User: The target is the bacterial ribonuclease VapC.

Target sequence: MRYLLDVNALVALGLKNHEFHDRVAHWLRAEQFPPVATCSITELGFIRVLAQASAYGLSIAEARTVLLRLKKSRVMEFSYIADDQDVTYLPAWVTSAKQTTDGHLAQLARRNDAVLATLDGGIRGAFVISLSK

Starting nanobody, numbered sequentially along the chain: QVQLQESGGGLVQPGGSLRLSCAASGSTFGIFSMGWYRQAPGKQRELVAAIGNERNINYADSVKGRFTISRDNAKNTVYLQMNSLKPEDTAVYYCTALSLRDEEIYWGQGTQVTVSS

Here is the predicted structure of the unmutated complex.
């Protein structure tokens, strides 16, 4: 099973000090290090979120470096899903503005033999990573 | 959606102390970072302090050593302890929360802090 990591899972994995880092890492180990993927939207989201999180003090350039180092992991096999998906693929269950990116990513993953993986419940067609204590 | 409610602002003499509180409600699961910004009359809004967790804290240089930010996860509340206040600290203080889910910063309505004799 290949997983497209959404922004929250990608941030948790990429930041060792993130409160959910250990939970995402444990999940990946339990799955025996399945192939993972990023796409343009999740990579830009990662950089934007880290640059906006003033607590971490990262510049755009530093956030980019963190992502590139994560993608060169010797343990995790990262791939990139090119996004050629237009609005005709937006799932019918997307009925609110807040759901548009979630629906796009879930469908993009499905069309590329992957499942969207997230820490956030309520995304249709996504795998929800356990937040056990 | 995250709603933020600030409290604890007011008038204080130079050298005094205040403690600001900001309670988050709504979809608070997934709040990545919380913080405080301030805006004095005629000035741009500036970061005061931000906290991700106990090991990821950032302060503006002008408040280091005087202000302490902390977060109570059980109450979804962030605090700013402001000591040794100066007239230059007079501003409206805004609470912020960065949501990973929405990839958006939410802002409170602000609370006035006035430091004058």
């Amino acid at each position: 099973m290949r997983y497209l990591l959404d922004v929250n899972a990608l941030v948790a994995l990429g930041l060792k000090n993130h409160e959910f880092h250990d939970r995402v890492a444990h999940w990946l180990r339990a799955e025996q290090f399945p192939p993972v993927a990023t796409c343009s939207i999740t990579e830009l989201g990662f950089i934007r979120v880290l640059a906006q999180a003033s607590a971490y003090g990262l510049s755009i350039a530093e956030a980019r470096t963190v992502l590139l180092r994560l993608k060169k992991s010797r343990v995790m096999e990262f791939s990139y899903i090119a996004d050629d998906q237009d609005v005709t693929y937006l799932p019918a269950w997307v009925t609110s503005a807040k759901q548009t990116t979630d629906g796009h990513l879930a469908q993009l993953a499905r069309r590329n033999d992957a499942v969207l993986a997230t820490l956030d419940g309520g995304i249709r067609g996504a795998f929800v990573i356990s937040l056990s204590k | 959606q995250v709603q933020l409610q600030e409290s604890g602002g007011g008038l204080v003499q130079p050298g005094g102390s205040l403690r600001l509180s900001c309670a988050a409600s709504g979809s608070t699961f997934g709040i990545f970072s919380m913080g405080w910004y301030r805006q004095a009359p005629g000035k741009q809004r500036e970061l005061v302090a931000a906290i991700g967790n106990e090991r990821n804290i950032n302060y503006a240089d002008s408040v280091k050593g005087r202000f302490t930010i902390s977060r109570d996860n059980a109450k979804n509340t962030v605090y700013l302890q402001m000591n040794s206040l100066k007239p230059e600290d007079t501003a409206v203080y805004y609470c912020t929360a960065l949501s990973l889910r929405d990839e958006e910063i939410y802002w409170g309505q602000g609370t006035q802090v006035t430091v004058s004799s």

Reply: Every structure and outcome here is computed rather than measured, with effects judged by comparing predicted interfaces.

User: Binder Asn56, in CDR2, rests against target Tyr56. If I drop Asn56Arg from the panel, would I miss a better binder?

Reply: No, drop it; predicted binding declines. The mutant cannot be placed reliably on the target, so its contacts offer no explanation.

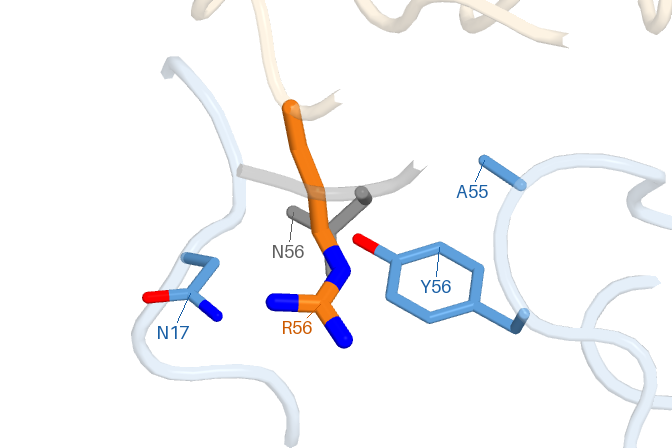
Asn56Arg is shown near target Asn17, Ala55 and Tyr56, with the old side chain gray, the new one orange and target residues blue. The close-ups each come from a single predicted structure, whose polar contacts are dashed; a bond that most other predictions lack is treated as absent in the text.

User: In CDR3, Asp102 and Glu103 form salt bridges with target Lys98 and Arg48, respectively. Glu103 also touches target Val7 and Val49, and Ile105 meets target Gln52. How do Asp102Trp, Glu103Asn and Ile105Val together affect recognition?

Reply: Predicted recognition suffers, and no dependable binding arrangement emerges. Removing both acidic partners of the target's basic residues is a plausible cause, but no substitution can be singled out.

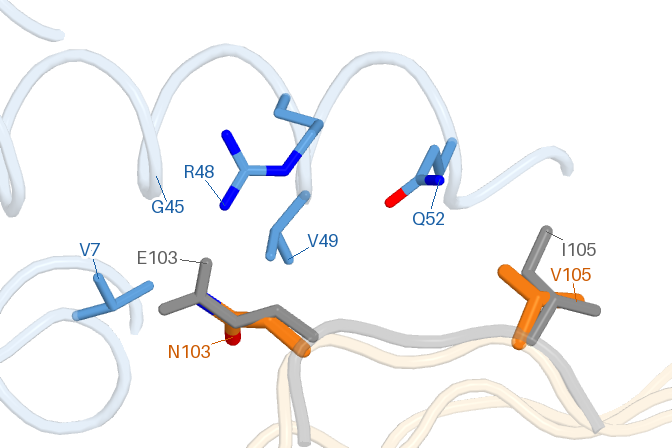
Glu103Asn and Ile105Val are overlaid on the earlier design's pose beside target Val7, Arg48, Val49 and Gln52.

User: Ile57 in CDR2 only grazes target Ala55. Is binding preserved with Ile57Met?

Reply: Yes, predicted binding is essentially preserved. Methionine is just as peripheral, which probably explains this, although binder Ser33 gains contact with target Ala53. The starting design remains the current lead.

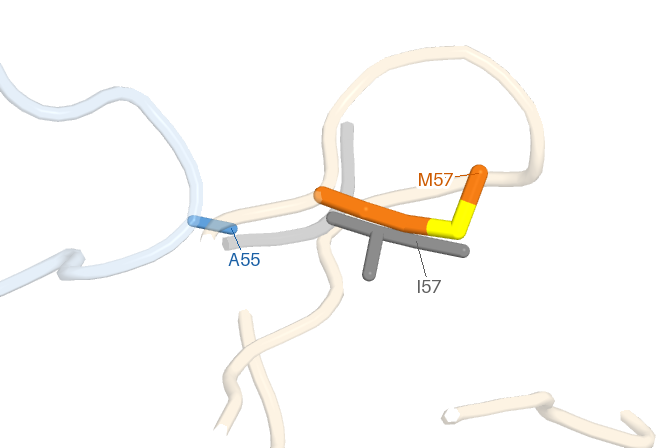
Ile57Met is shown beside target Ala55.

User: Ala50 in CDR2 touches target Ser54 and Ala55. In CDR3, Leu98 touches target Gln52 and Ala53, and Ile105 shares that glutamine. Is Ala50Ser with Leu98Phe and Ile105Trp stronger, weaker or unchanged?

Reply: A weaker binder, as modelled, and its placement is uncertain. Two large rings might crowd target Gln52, but the serine could also contribute.

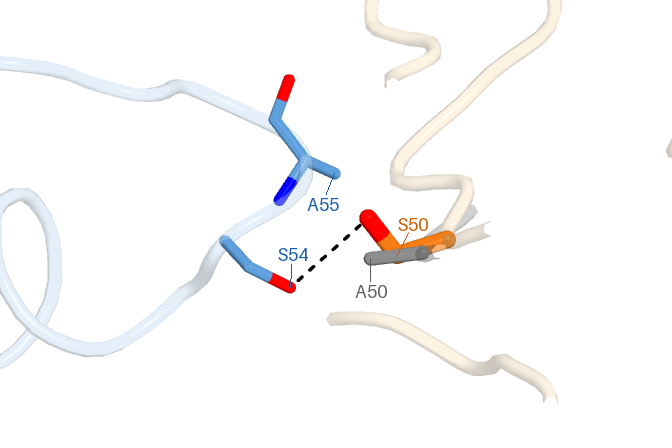
Ala50Ser is shown beside target Ser54 and Ala55.

User: Ser33 in CDR1 just brushes target Ala53 and Ala55. I'm tempted to drop Ser33Glu. Would that mean missing a better binder?

Reply: Yes, keep it; predicted binding is far better, and this becomes the current lead. Glu33 lies against the target's Ala53, Ser54 and Ala55 loop and hydrogen-bonds to the backbone of the last two. The longer side chain probably brings its carboxylate to backbone NH groups that serine cannot reach. CDR3 contacts also shift, with Leu100 gaining target Val11.

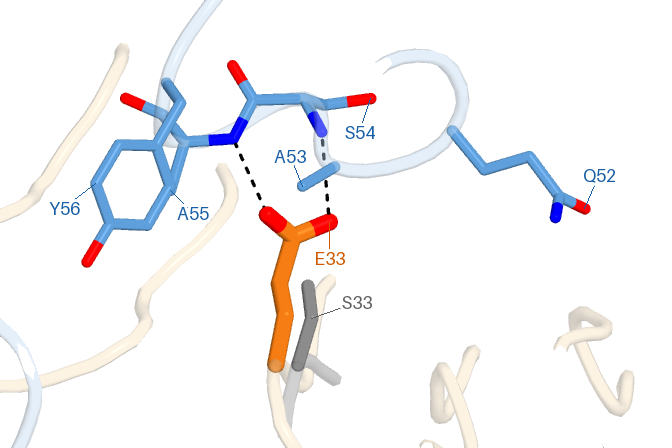
Ser33Glu is shown with the target stretch from Gln52 to Tyr56.

User: In CDR1, Gly30 has no consistent contact, while Phe32 touches target Val11, Leu15, His18, Val49, Leu50, Ala53 and Tyr56. Arg55 in CDR2 grazes target Asn17. What do Gly30Leu, Phe32Leu and Arg55Asp do to recognition?

Reply: Predicted recognition improves, and all three join the current lead. Leu30 reaches target Asn8, Phe20 and Leu119, Leu32 keeps target His18 and Tyr56, and Asp55 stays marginal. The new, largely hydrophobic packing at binder position 30 may outweigh the loss of the ring, though the substitutions are not tested separately.

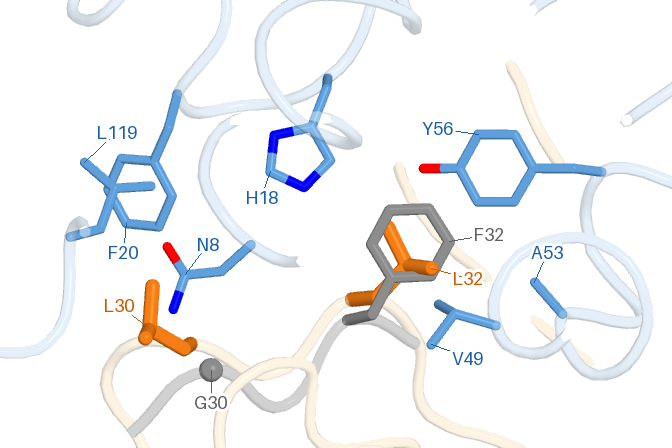
Phe32Leu and Gly30Leu are shown among target Asn8, His18, Phe20, Tyr56 and Leu119.

User: Binder Leu98 sits against target Gln52 and Ala53. Does the Leu98Met mutant preserve binding?

Reply: Yes, computed binding is about the same. Flexible methionine seems to fit the same space, keeping both contacts and adding target Val49 without clear benefit. Leucine stays.

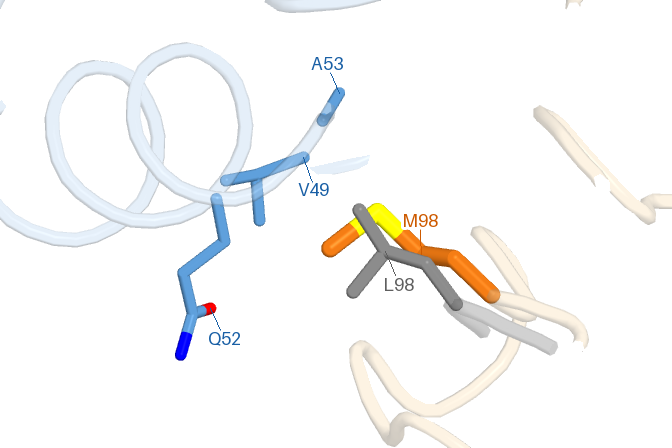
Leu98Met is shown beside target Val49, Gln52 and Ala53.

User: Binder Asp55 hardly reaches target Asn17. Sort Asp55Thr into a bin: stronger, weaker or no change.

Reply: No change is predicted. Threonine is equally marginal, suggesting that this position matters little. Elsewhere, binder Phe29 gains target Phe20 and binder Leu100 gains target His18, to no evident advantage. The current lead keeps Asp55.

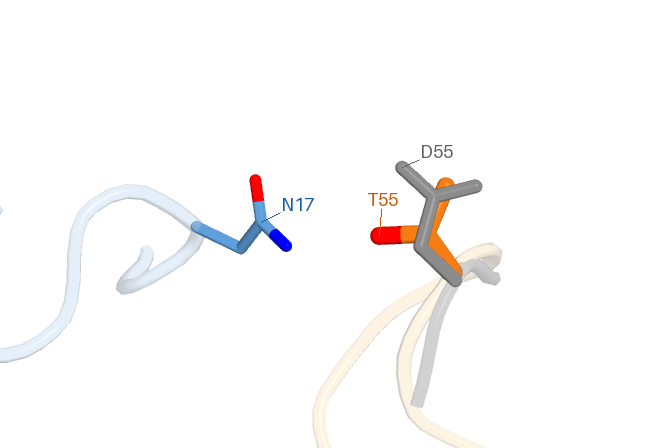
Asp55Thr is shown near target Asn17.

User: In CDR2, Gly52 skims target Ala55 and Tyr56, and Asn53 hydrogen-bonds to the backbone of target Asn17, which Asp55 grazes. Would skipping the combination of Gly52Asp, Asn53Tyr and Asp55Pro cost me a better binder?

Reply: No, drop it; predicted binding falls sharply. Asp52 hydrogen-bonds to target Tyr56 and Tyr53 touches target Glu19, but the bond to target Asn17 disappears and Pro55 has no stable contact. Losing that bond, partly burying a charge or constraining the loop with proline could each be responsible.

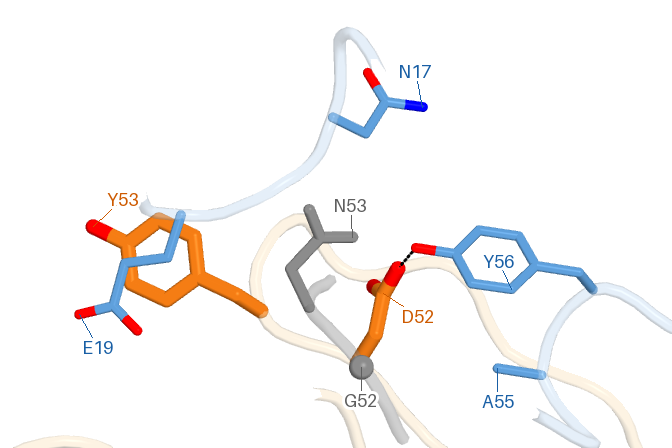
Gly52Asp and Asn53Tyr are shown with target Asn17, Glu19, Ala55 and Tyr56.

User: Binder Leu32 lies against target His18 and Tyr56. Could you help me understand the effect of Leu32Lys on recognition?

Reply: Modelled recognition suffers greatly, with no reliable placement of the binder. Phenylalanine and leucine both fit this largely hydrophobic patch, so the likely problem is burying lysine's charge there.

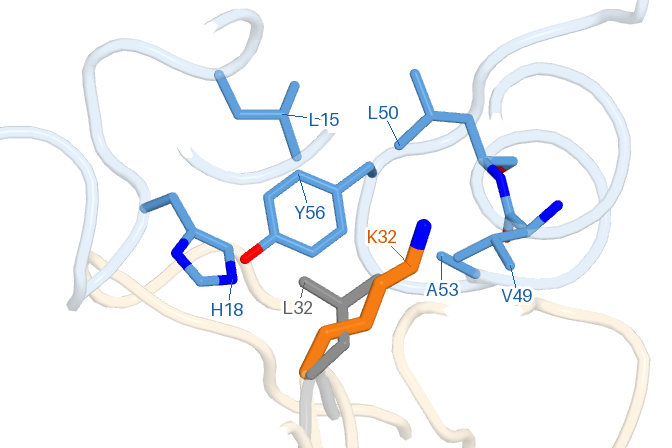
Leu32Lys is overlaid on the earlier design's pose among target Leu15, His18, Val49, Leu50, Ala53 and Tyr56.

User: Binder Gly52 makes only glancing contact with target Ala55 and Tyr56. Is binding preserved with Gly52Ile alone?

Reply: Preserved and improved in the prediction, so Ile52 enters the current lead. It packs against both residues, probably filling space that glycine leaves empty with a nonpolar group suited to a methyl and an aromatic ring. Nearby, binder Leu32 loses target Tyr56, and Glu33 shifts its packing from target Ala55 to Ser54.

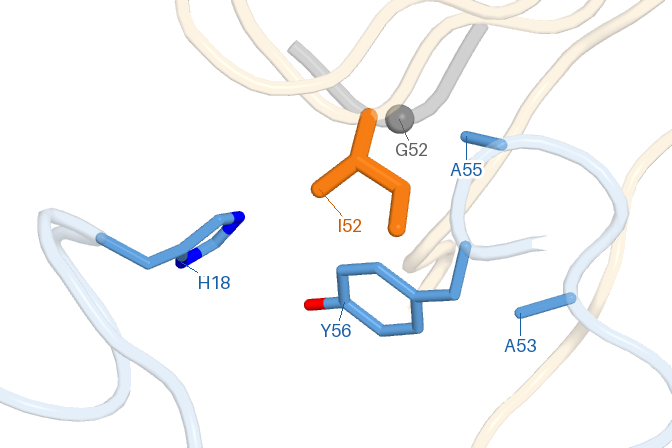
Gly52Ile is shown with target His18, Ala53, Ala55 and Tyr56.

User: Binder Ile31, in CDR1, brushes target Phe20, Glu33 bonds to the backbone of target Ser54 and Ala55, and Glu103 pairs with target Arg48. Which bin takes Ile31Phe with Glu33Ser and Glu103Gln: stronger, weaker or no change?

Reply: A far weaker predicted binder. Phe31 finds no lasting contact, and Ser33 touches target Ala53 without the hydrogen bonds. Gln103 still meets target Val7 and Val49, but a backbone hydrogen bond replaces the salt bridge. Binder Leu30 also loses target Asn8. Removing both carboxylates probably hurts, though this mutant cannot apportion the blame.

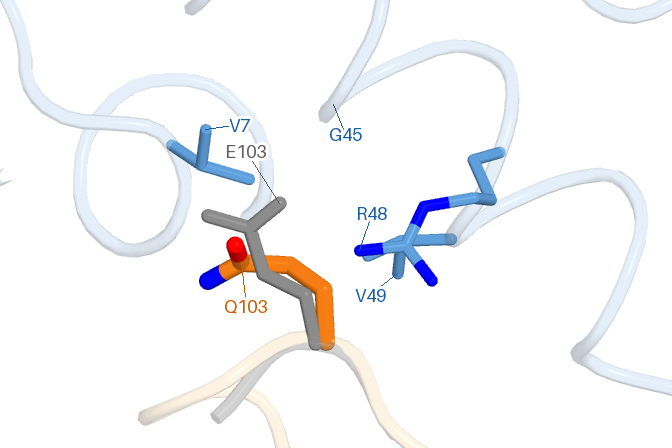
Glu103Gln is shown beside target Val7, Gly45, Arg48 and Val49.

User: Binder Leu98 still contacts target Gln52 and Ala53. Would I miss a better binder by leaving out Leu98Ile?

Reply: No, leave it out; binding is expected to decline. Isoleucine touches the same residues, so those contacts do not explain it. Elsewhere, binder Leu100 gains target Val49 and binder Leu32 loses target Leu15. Since methionine is tolerated, branching close to the backbone may be the difficulty.

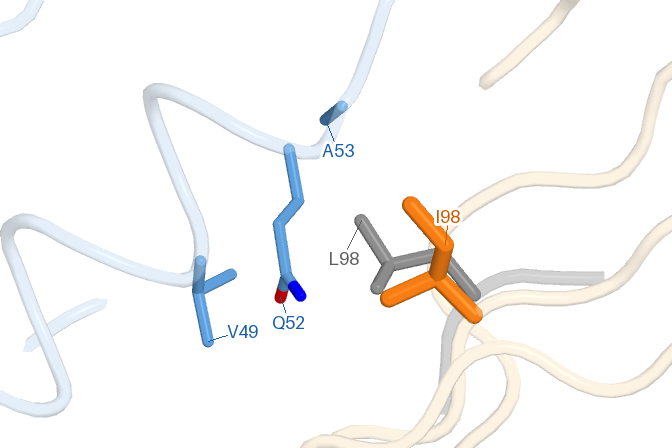
Leu98Ile is shown beside target Val49, Gln52 and Ala53.

User: Binder Glu33 rests on target Ala53 and Ser54 and bonds to the backbone of target Ser54 and Ala55. How does Glu33Ser by itself affect recognition?

Reply: Predicted recognition suffers. Serine merely grazes target Ala55, supporting the idea that glutamate's hydrogen bonds matter. The decline is smaller than with Ile31Phe and Glu103Gln included, suggesting that one or both add harm.

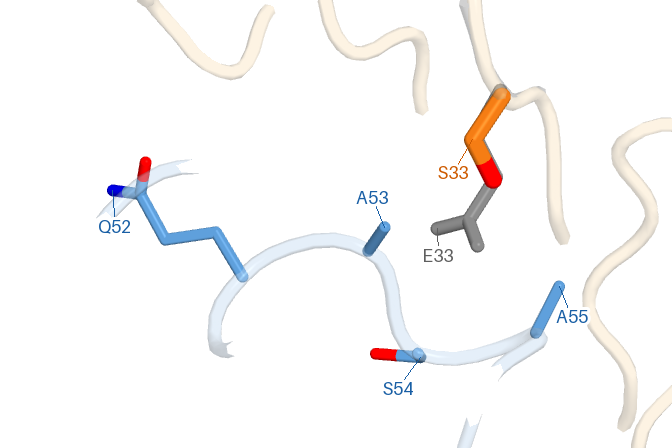
Glu33Ser is shown with target Gln52, Ala53, Ser54 and Ala55.

User: Leu100 in CDR3 nestles against target Asn8, Val11 and Phe20. Is binding preserved with Leu100Phe?

Reply: No, predicted binding is reduced. The ring meets the same residues, while binder Phe29 gains target Leu119 and binder Leu32 loses target Leu15. Extra bulk may disturb neighbouring packing, but the contacts give no clear cause.

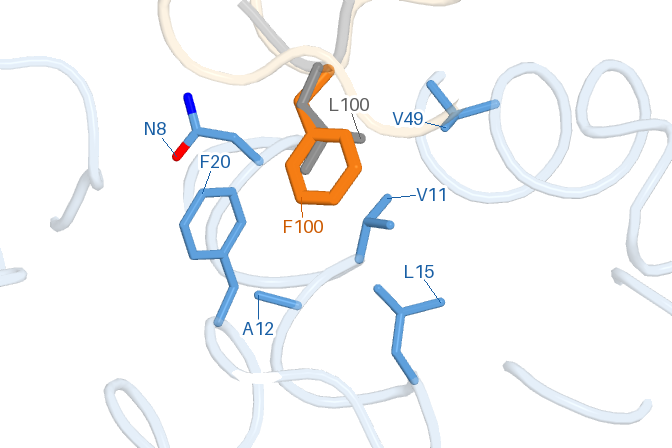
Leu100Phe is shown among target Asn8, Val11, Ala12, Leu15, Phe20 and Val49.

User: Which design is best overall?

Reply: The current lead, carrying Gly30Leu, Phe32Leu, Ser33Glu, Gly52Ile and Arg55Asp. It is predicted to bind far better than the start, with a confidently modelled interface.

Final sequence: QVQLQESGGGLVQPGGSLRLSCAASGSTFLILEMGWYRQAPGKQRELVAAIINEDNINYADSVKGRFTISRDNAKNTVYLQMNSLKPEDTAVYYCTALSLRDEEIYWGQGTQVTVSS

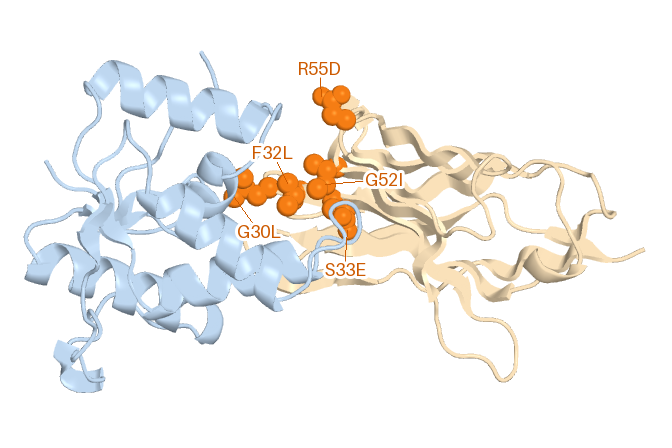
The final complex is shown with the target pale blue, the binder pale orange and side chains that differ from the start as orange spheres.

User: What does this target want from a binder?

Reply: The predictions favor a close grip on the target loop from Ala53 to Tyr56. The clearest gains come from binder Glu33, which bonds to its backbone, and hydrophobic Ile52, which packs against it. Binder Tyr37 and Asn58 add hydrogen bonds, with Leu47, Ala50 and Asn56 alongside.

The best modelled design also places leucines at binder positions 30, 32, 98 and 100, and methionine is tolerated at 98. Binder Glu103 pairs with target Arg48, Arg101 with target Asp120, and Asn53 with the backbone of target Asn17, although no mutant isolates these contributions. Binder positions 55 and 57 appear to offer little.

The predictions disfavor lysine at binder position 32, serine at 33, arginine at 56, isoleucine at 98 and phenylalanine at 100. They also argue against the combinations that remove CDR3's acidic residues, put large rings near target Gln52, or bring aspartate, tyrosine and proline into CDR2 together.